Our target is a bacterial multi-ubiquitin domain-containing protein. The site we are looking at consists mostly of beta strands, together with a short loop that carries a glutamate and a glycine.

Here is the target: MAKDDNNGHRGGNPGQGGNPGQGGGGGSDHTVTIIVEGTAHEWTKKEITYDEVVTLEVSDYAQHPEITYSVTYKKGQGNKPEGDLAKGESVKVKDGMIFNVSETGQS

And here is our starting design, a helical minibinder of 80 residues: SITVKQVMEFFEGIEDKVMSILAAGPKLFTSKVYSDLEDAMNLYQYENRKYMSPSLKRLFKREKREMKRMMRRILRAVNQ

This is the structural model for those sequences.
Amino acid sequence: MAKDDNNGHRGGNPGQGGNPGQGGGGGSDHTVTIIVEGTAHEWTKKEITYDEVVTLEVSDYAQHPEITYSVTYKKGQGNKPEGDLAKGESVKVKDGMIFNVSETGQS
Amino acid sequence: SITVKQVMEFFEGIEDKVMSILAAGPKLFTSKVYSDLEDAMNLYQYENRKYMSPSLKRLFKREKREMKRMMRRILRAVNQ
């Protein structure tokens, strides 16, 4: 089972599965769900940048460089699971991580 | 299931909180207050997503956007 169950394709699957030394595909074949402004998104990368978060919420973000956004997160990895994500920064993702995105009035 | 009336009543509650805080003192409308109200709206949207039609989800996002615009104007005014 390949999803979150550590597939050991011991029966109908070729291969042994579940063996991390087996072949090196990236860790990116694992998908997590992140929640941006209350909407779930699938994310396969280990990190997410400010620009990527804003683009998930504002699809034409790149066409409006004059607009500034505030990005915050909660339920993140590690012992600092909450914080601000500033332009030019990235943060590690975790399943169920929550992002809030707001257009600032000062842009 | 969730109805349009329930969604609008939820946003009326958010607005009532905003107005109550402003009445107590505009300086009490902090970035923390904004973040808490933002979280409440996003949590409601997420937890109830299975009980909202696509059109109701669109209505919810529109009302949230307008509420956040109003709150950002307030933050700007009180933090000059």

All the structures and outcomes that follow are computed predictions, untested by experiment.

I'll flag target residues as such; the others are the binder's. On helix 2, Tyr34 and Glu38 hydrogen-bond to target Ser102, and Asp39 and Asn42 to target Asn100. Asp39 also pairs with target Lys74, while Gln45 and Tyr46 lie against the target's loop. On helix 3, Lys64 and Lys68 form salt bridges with target Glu37.

We begin with p.Arg72Met + p.Arg76Asp, and predicted affinity rises sharply. Arg72 rests against target Ser102 and Thr104 and hydrogen-bonds to the backbone of target Glu103, while Arg76 grazes target Gln106. Neither replacement holds a steady contact, and the binder shifts, so the contacts don't explain the gain. We carry both swaps forward.

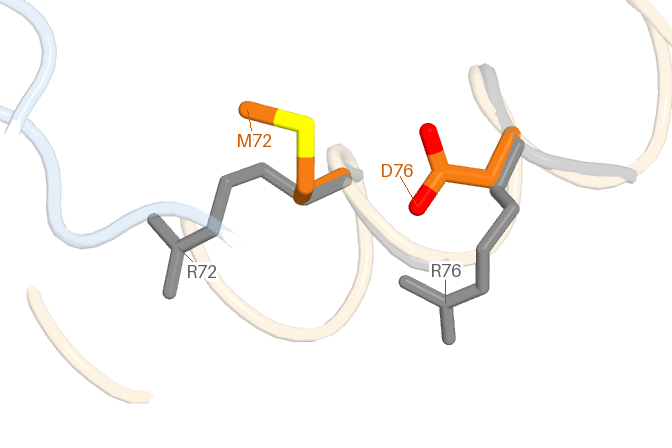
Here are p.Arg72Met + p.Arg76Asp, with the old binder overlaid on the new pose, old side chains gray and new ones orange; target residues, blue elsewhere, are too distant to appear. Each close-up shows one of several predicted models, with close polar atoms joined by dashes; the discussion ignores those that don't recur across predictions.

The variant p.Tyr46Ser + p.Asn48Tyr is a far poorer predicted binder, with no reliable placement on the target. Tyr46 covers target Ile35 and Gly38, whereas Asn48 has no lasting partner. Serine is probably too small to replace the ring, though either swap could contribute.

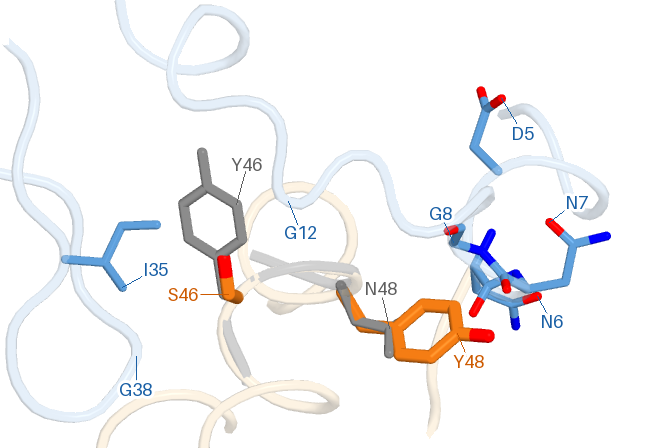
The swaps p.Tyr46Ser + p.Asn48Tyr are overlaid on the earlier pose, near target Ile35 and Gly38.

With p.Glu47Ile + p.Lys61Gln + p.Lys64Thr, predicted affinity falls steeply, and no convincing complex forms. Glu47 and Lys61 only brush the target, but Lys64 engages both the charge and the backbone of target Glu37. Short, neutral threonine cannot make that salt bridge, which makes it the likeliest cause.

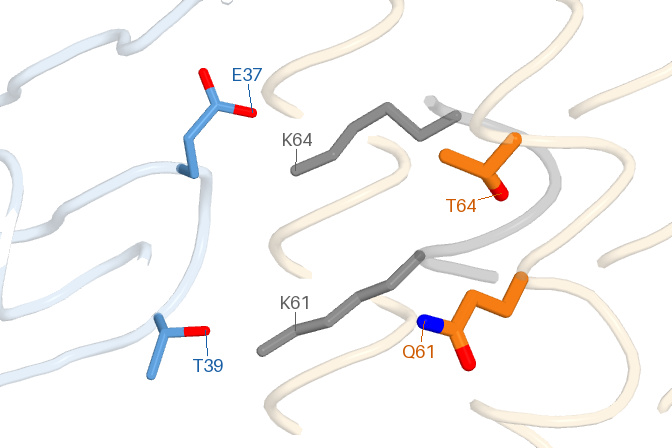
We see p.Lys61Gln + p.Lys64Thr on the earlier pose, beside target Glu37 and Thr39.

Next, p.Gln45Glu + p.Glu47Pro + p.Arg49Leu badly underperforms in silico, leaving the binding mode uncertain. In the best design so far, Gln45 hydrogen-bonds to target Thr39 and the backbone of target Glu37. Glutamate would bring negative charge to an acidic loop, and proline may distort helix 2.

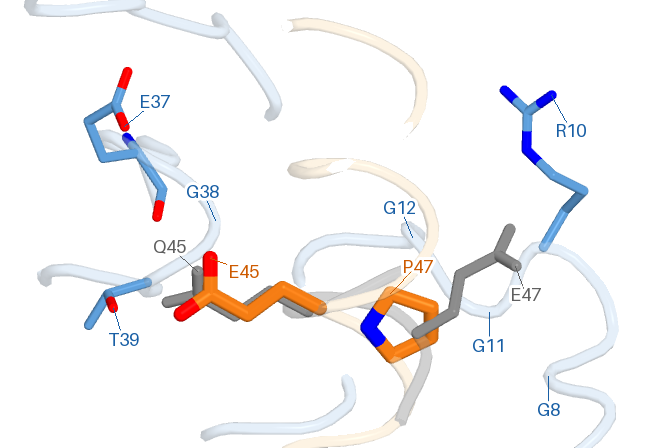
Target Glu37, Gly38 and Thr39 accompany p.Gln45Glu + p.Glu47Pro on the earlier pose.

For p.Ile2Leu + p.Tyr46Leu, predicted affinity falls. Position 2 has no steady contact either way. Leu46 still lies against target Ile35 and Gly38, but the pose moves. A flat ring may cover the exposed backbone at a glycine better than branched leucine does.

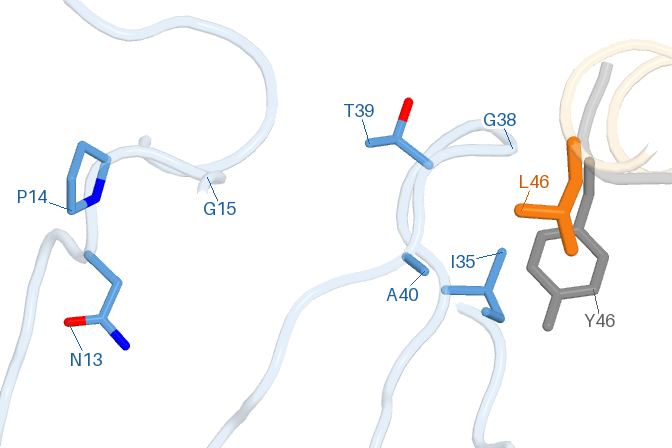
This view shows p.Tyr46Leu with target Ile35, Gly38, Thr39 and Ala40.

The pair p.Arg49Lys + p.Lys50Arg gives a much poorer predicted binder that cannot be placed with confidence. Both swaps preserve charge, and neither original loop residue steadily touches the target, so the contacts offer no explanation.

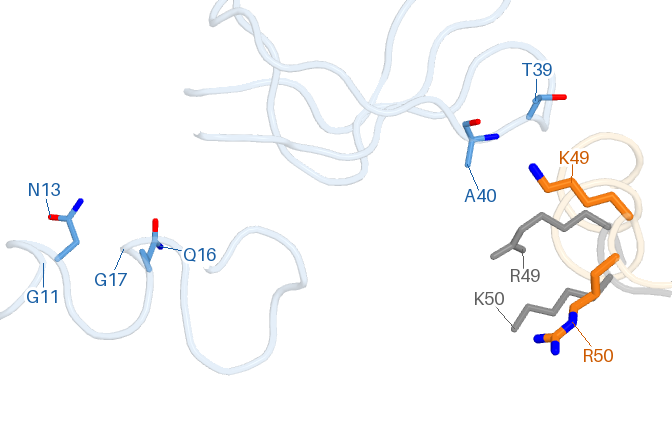
The swaps p.Arg49Lys + p.Lys50Arg appear with target Asn13, Gln16, Thr39 and Ala40.

What about p.Tyr46Phe + p.Lys64Asn? Predicted affinity falls a long way, and no dependable pose emerges. Phenylalanine keeps the ring that meets target Ile35 and Gly38, while asparagine gives up the charge facing target Glu37. That points toward Lys64 again, although the missing tyrosine hydroxyl may also matter.

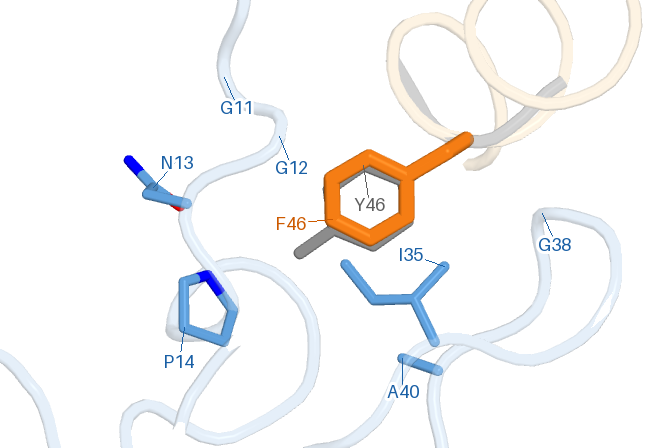
Here p.Tyr46Phe is superimposed on the earlier pose, by target Ile35, Gly38 and Ala40.

The variant p.Tyr46Leu + p.Tyr51Lys underperforms in silico by a wide margin. Leu46 reaches target Gly38 but loses target Ile35, and position 51 has no steady partner before or after. The binder shifts, and Glu38, Asp39 and Asn42 lose hydrogen bonds. New links from Ser35 to target Lys74 and from Lys61 to target Glu57 apparently cannot compensate.

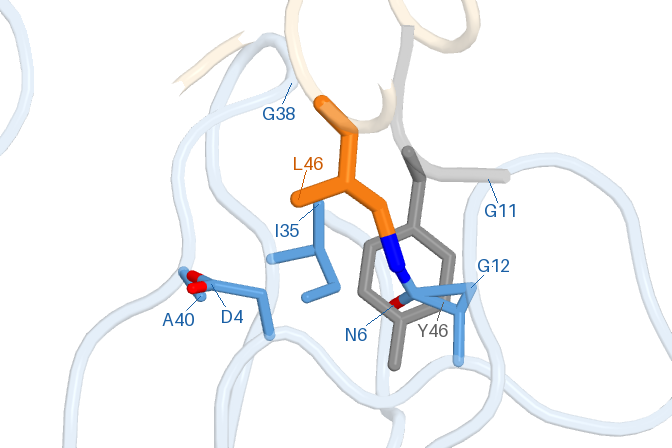
Target Ile35, Gly38 and Ala40 are drawn around p.Tyr46Leu.

With p.Leu43Val + p.Tyr51Phe, we get a poorer predicted binder. Neither position holds on to the target in either form, yet the pose changes. The effect may be indirect, since valine suits a helix less well than leucine.

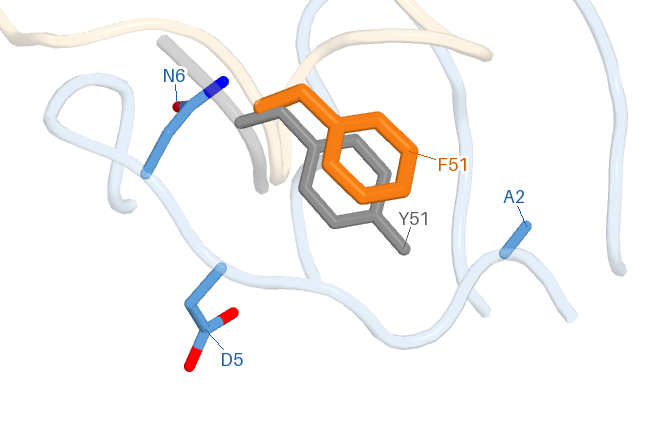
We see p.Tyr51Phe with target Ala2, Asp5 and Asn6.

Now take p.Leu43Glu + p.Tyr46Leu + p.Lys64Met: predicted affinity falls heavily, and the docking becomes uncertain. Methionine has roughly lysine's reach but no charge for target Glu37. The ring over target Ile35 and Gly38 also goes, and a hydrophobic position turns acidic, so we cannot single out one cause.

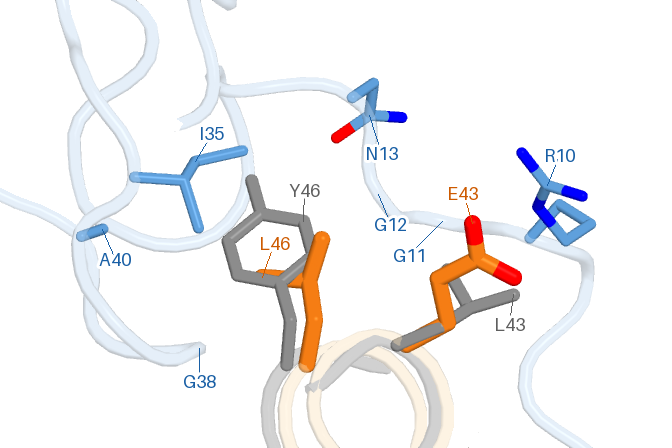
On the earlier pose, p.Leu43Glu + p.Tyr46Leu appear with target Ile35, Gly38 and Ala40.

The variant p.Ile2Val + p.Ser35Asn + p.Asp76Arg strongly outperforms the best design so far in silico. Where Asp76 has no steady partner, the restored arginine hydrogen-bonds to the backbone of target Thr104, plausibly helped by its length. Position 35 loses a glancing contact with target Lys74, and position 2 stays unengaged. As the pose adjusts, Tyr34 settles against target Ser102, and Lys68 loses its hydrogen bond to that serine. Arg76 is a tempting explanation, but the three swaps come together, and we keep them all.

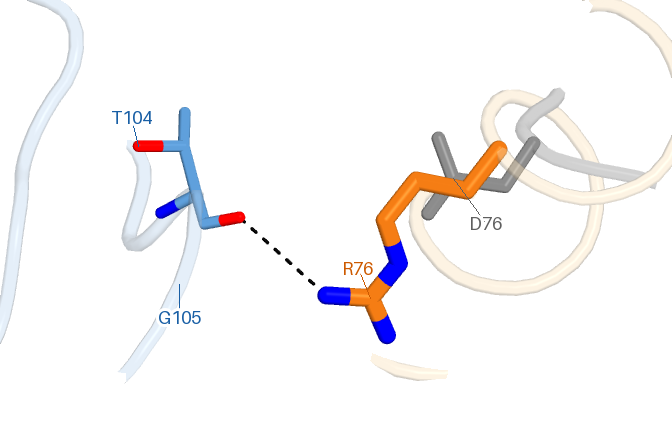
This view shows p.Asp76Arg beside target Thr104 and Gly105.

From there, p.Val4Ile + p.Asn35Ser + p.Tyr46Leu is a far poorer predicted binder. Position 4 stays off the interface, Ser35 hydrogen-bonds to target Lys74, and Leu46 keeps tyrosine's neighbours while adding a backbone hydrogen bond with target Gly38. Other contacts appear too, but Tyr34 loses its packing against target Ser102, Glu38 its hydrogen bond to that serine, and Asn42 its bond to target Glu37. The lost contacts seem to matter more than the new ones.

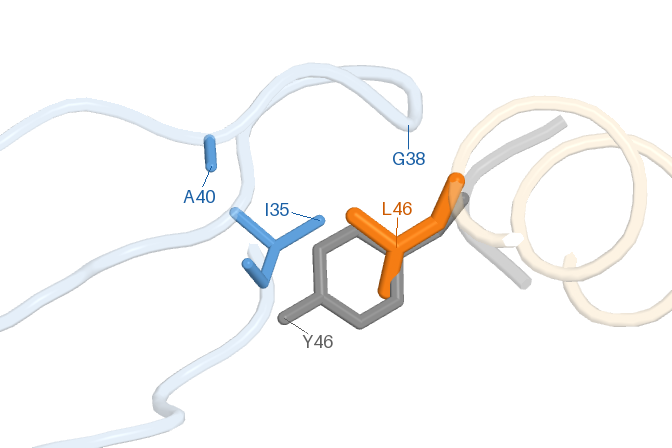
Here p.Tyr46Leu is shown among target Ile35, Gly38 and Ala40.

With p.Glu15Leu + p.Ile21Val + p.Asn35Ser, predicted affinity is essentially unchanged. None of these positions makes a lasting contact before or after, and we leave the swaps behind. Serine at 35 thus looks tolerable, which casts suspicion on Leu46 in the previous variant.

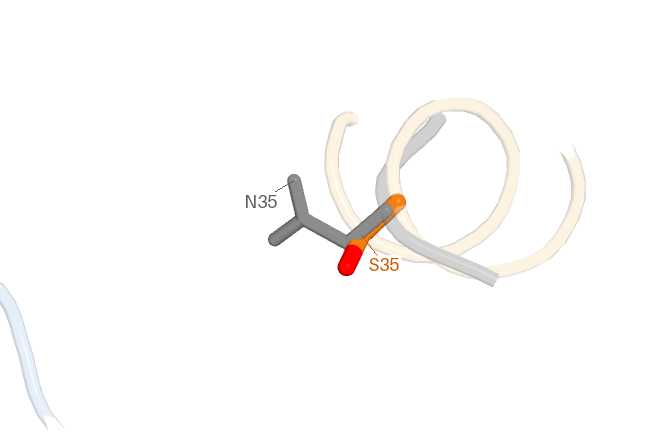
The swap p.Asn35Ser has no target residue near enough to draw.

Next, p.Tyr46Ile + p.Lys68Glu + p.Met72Leu severely underperforms in silico, with no trustworthy pose. Lys68 pairs with target Glu37 and hydrogen-bonds to the backbone of target Val101, so reversing its charge probably turns attraction into repulsion. Losing the Tyr46 ring may add to the cost, while Met72 only skims the target.

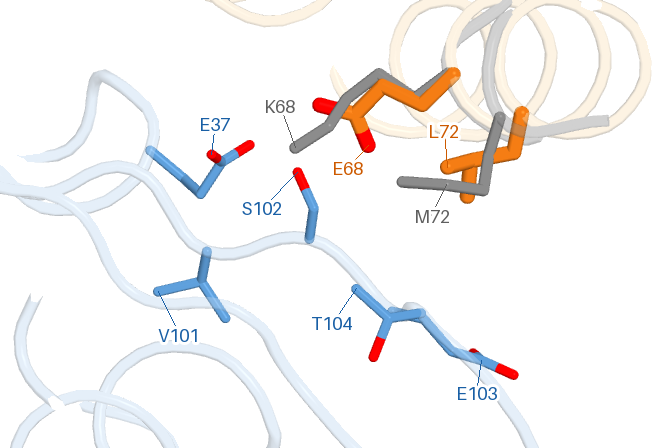
The earlier pose carries p.Lys68Glu + p.Met72Leu, with target Glu37 and Val101 through Thr104.

For p.Asp39His + p.Gln45Tyr + p.Lys68Thr, predicted affinity falls sharply, and the complex is poorly defined. The swaps remove the charged partner of target Lys74 and a partner of target Glu37. Bulky tyrosine may also fail to reproduce the hydrogen bonds that Gln45 makes around the target's loop.

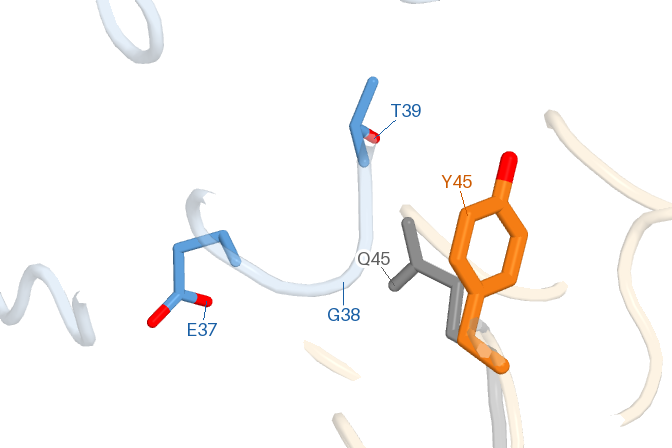
We see p.Gln45Tyr on the earlier pose, next to target Glu37, Gly38 and Thr39.

The pair p.Asp39His + p.Asn42Tyr makes a much poorer predicted binder, again without a reliable placement. Asp39 links target Lys74 and Asn100, and Asn42 links target Glu37 and Asn100. Histidine lacks the negative charge, and tyrosine is probably too large for this compact polar network.

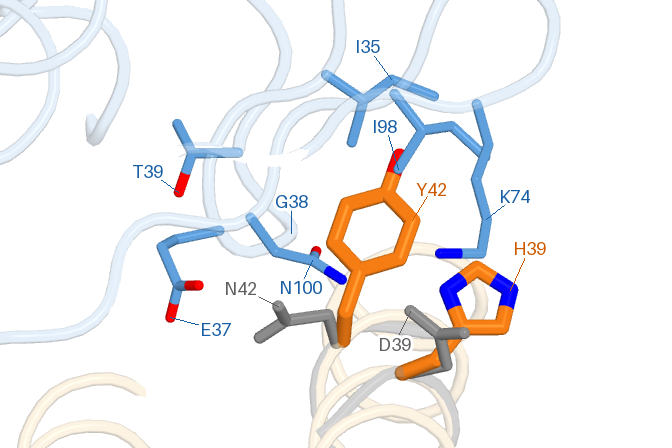
Overlaid on the earlier pose, p.Asp39His + p.Asn42Tyr appear with target Glu37, Lys74 and Asn100.

The best design overall therefore differs from the start by p.Ile2Val + p.Ser35Asn + p.Arg72Met. It is a far better predicted binder than the start, with a confidently modelled interface.

Here is its sequence: SVTVKQVMEFFEGIEDKVMSILAAGPKLFTSKVYNDLEDAMNLYQYENRKYMSPSLKRLFKREKREMKRMMMRILRAVNQ

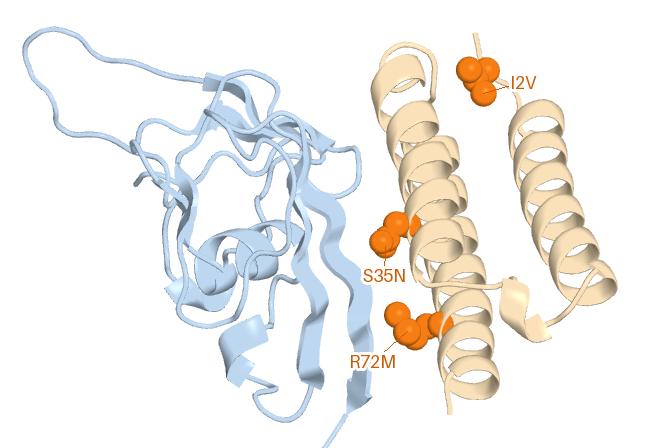
The whole complex shows the target in pale blue, the binder in pale orange, and side chains that differ from the start as orange spheres.

So what does this target want? The predictions favor complementary charges: Lys64 and Lys68 for target Glu37, and Asp39 for target Lys74. They favor hydrogen bonds from Asn42 and Gln45 around the target's loop, from Asp39 and Asn42 to target Asn100, and from Tyr34 and Glu38 to target Ser102. They also favor tyrosine at 46 over target Ile35 and Gly38, and possibly methionine at 72 alongside a long donor, Arg76, reaching target Thr104.

Because the swaps come in groups, these preferences are inferences. Still, the predictions argue against removing those charges, replacing the ring at 46 with a small or aliphatic side chain, crowding the polar network with aromatics, or putting proline in helix 2. Even conservative swaps away from the contacts, in the binder's loop at 49 to 51, deserve caution.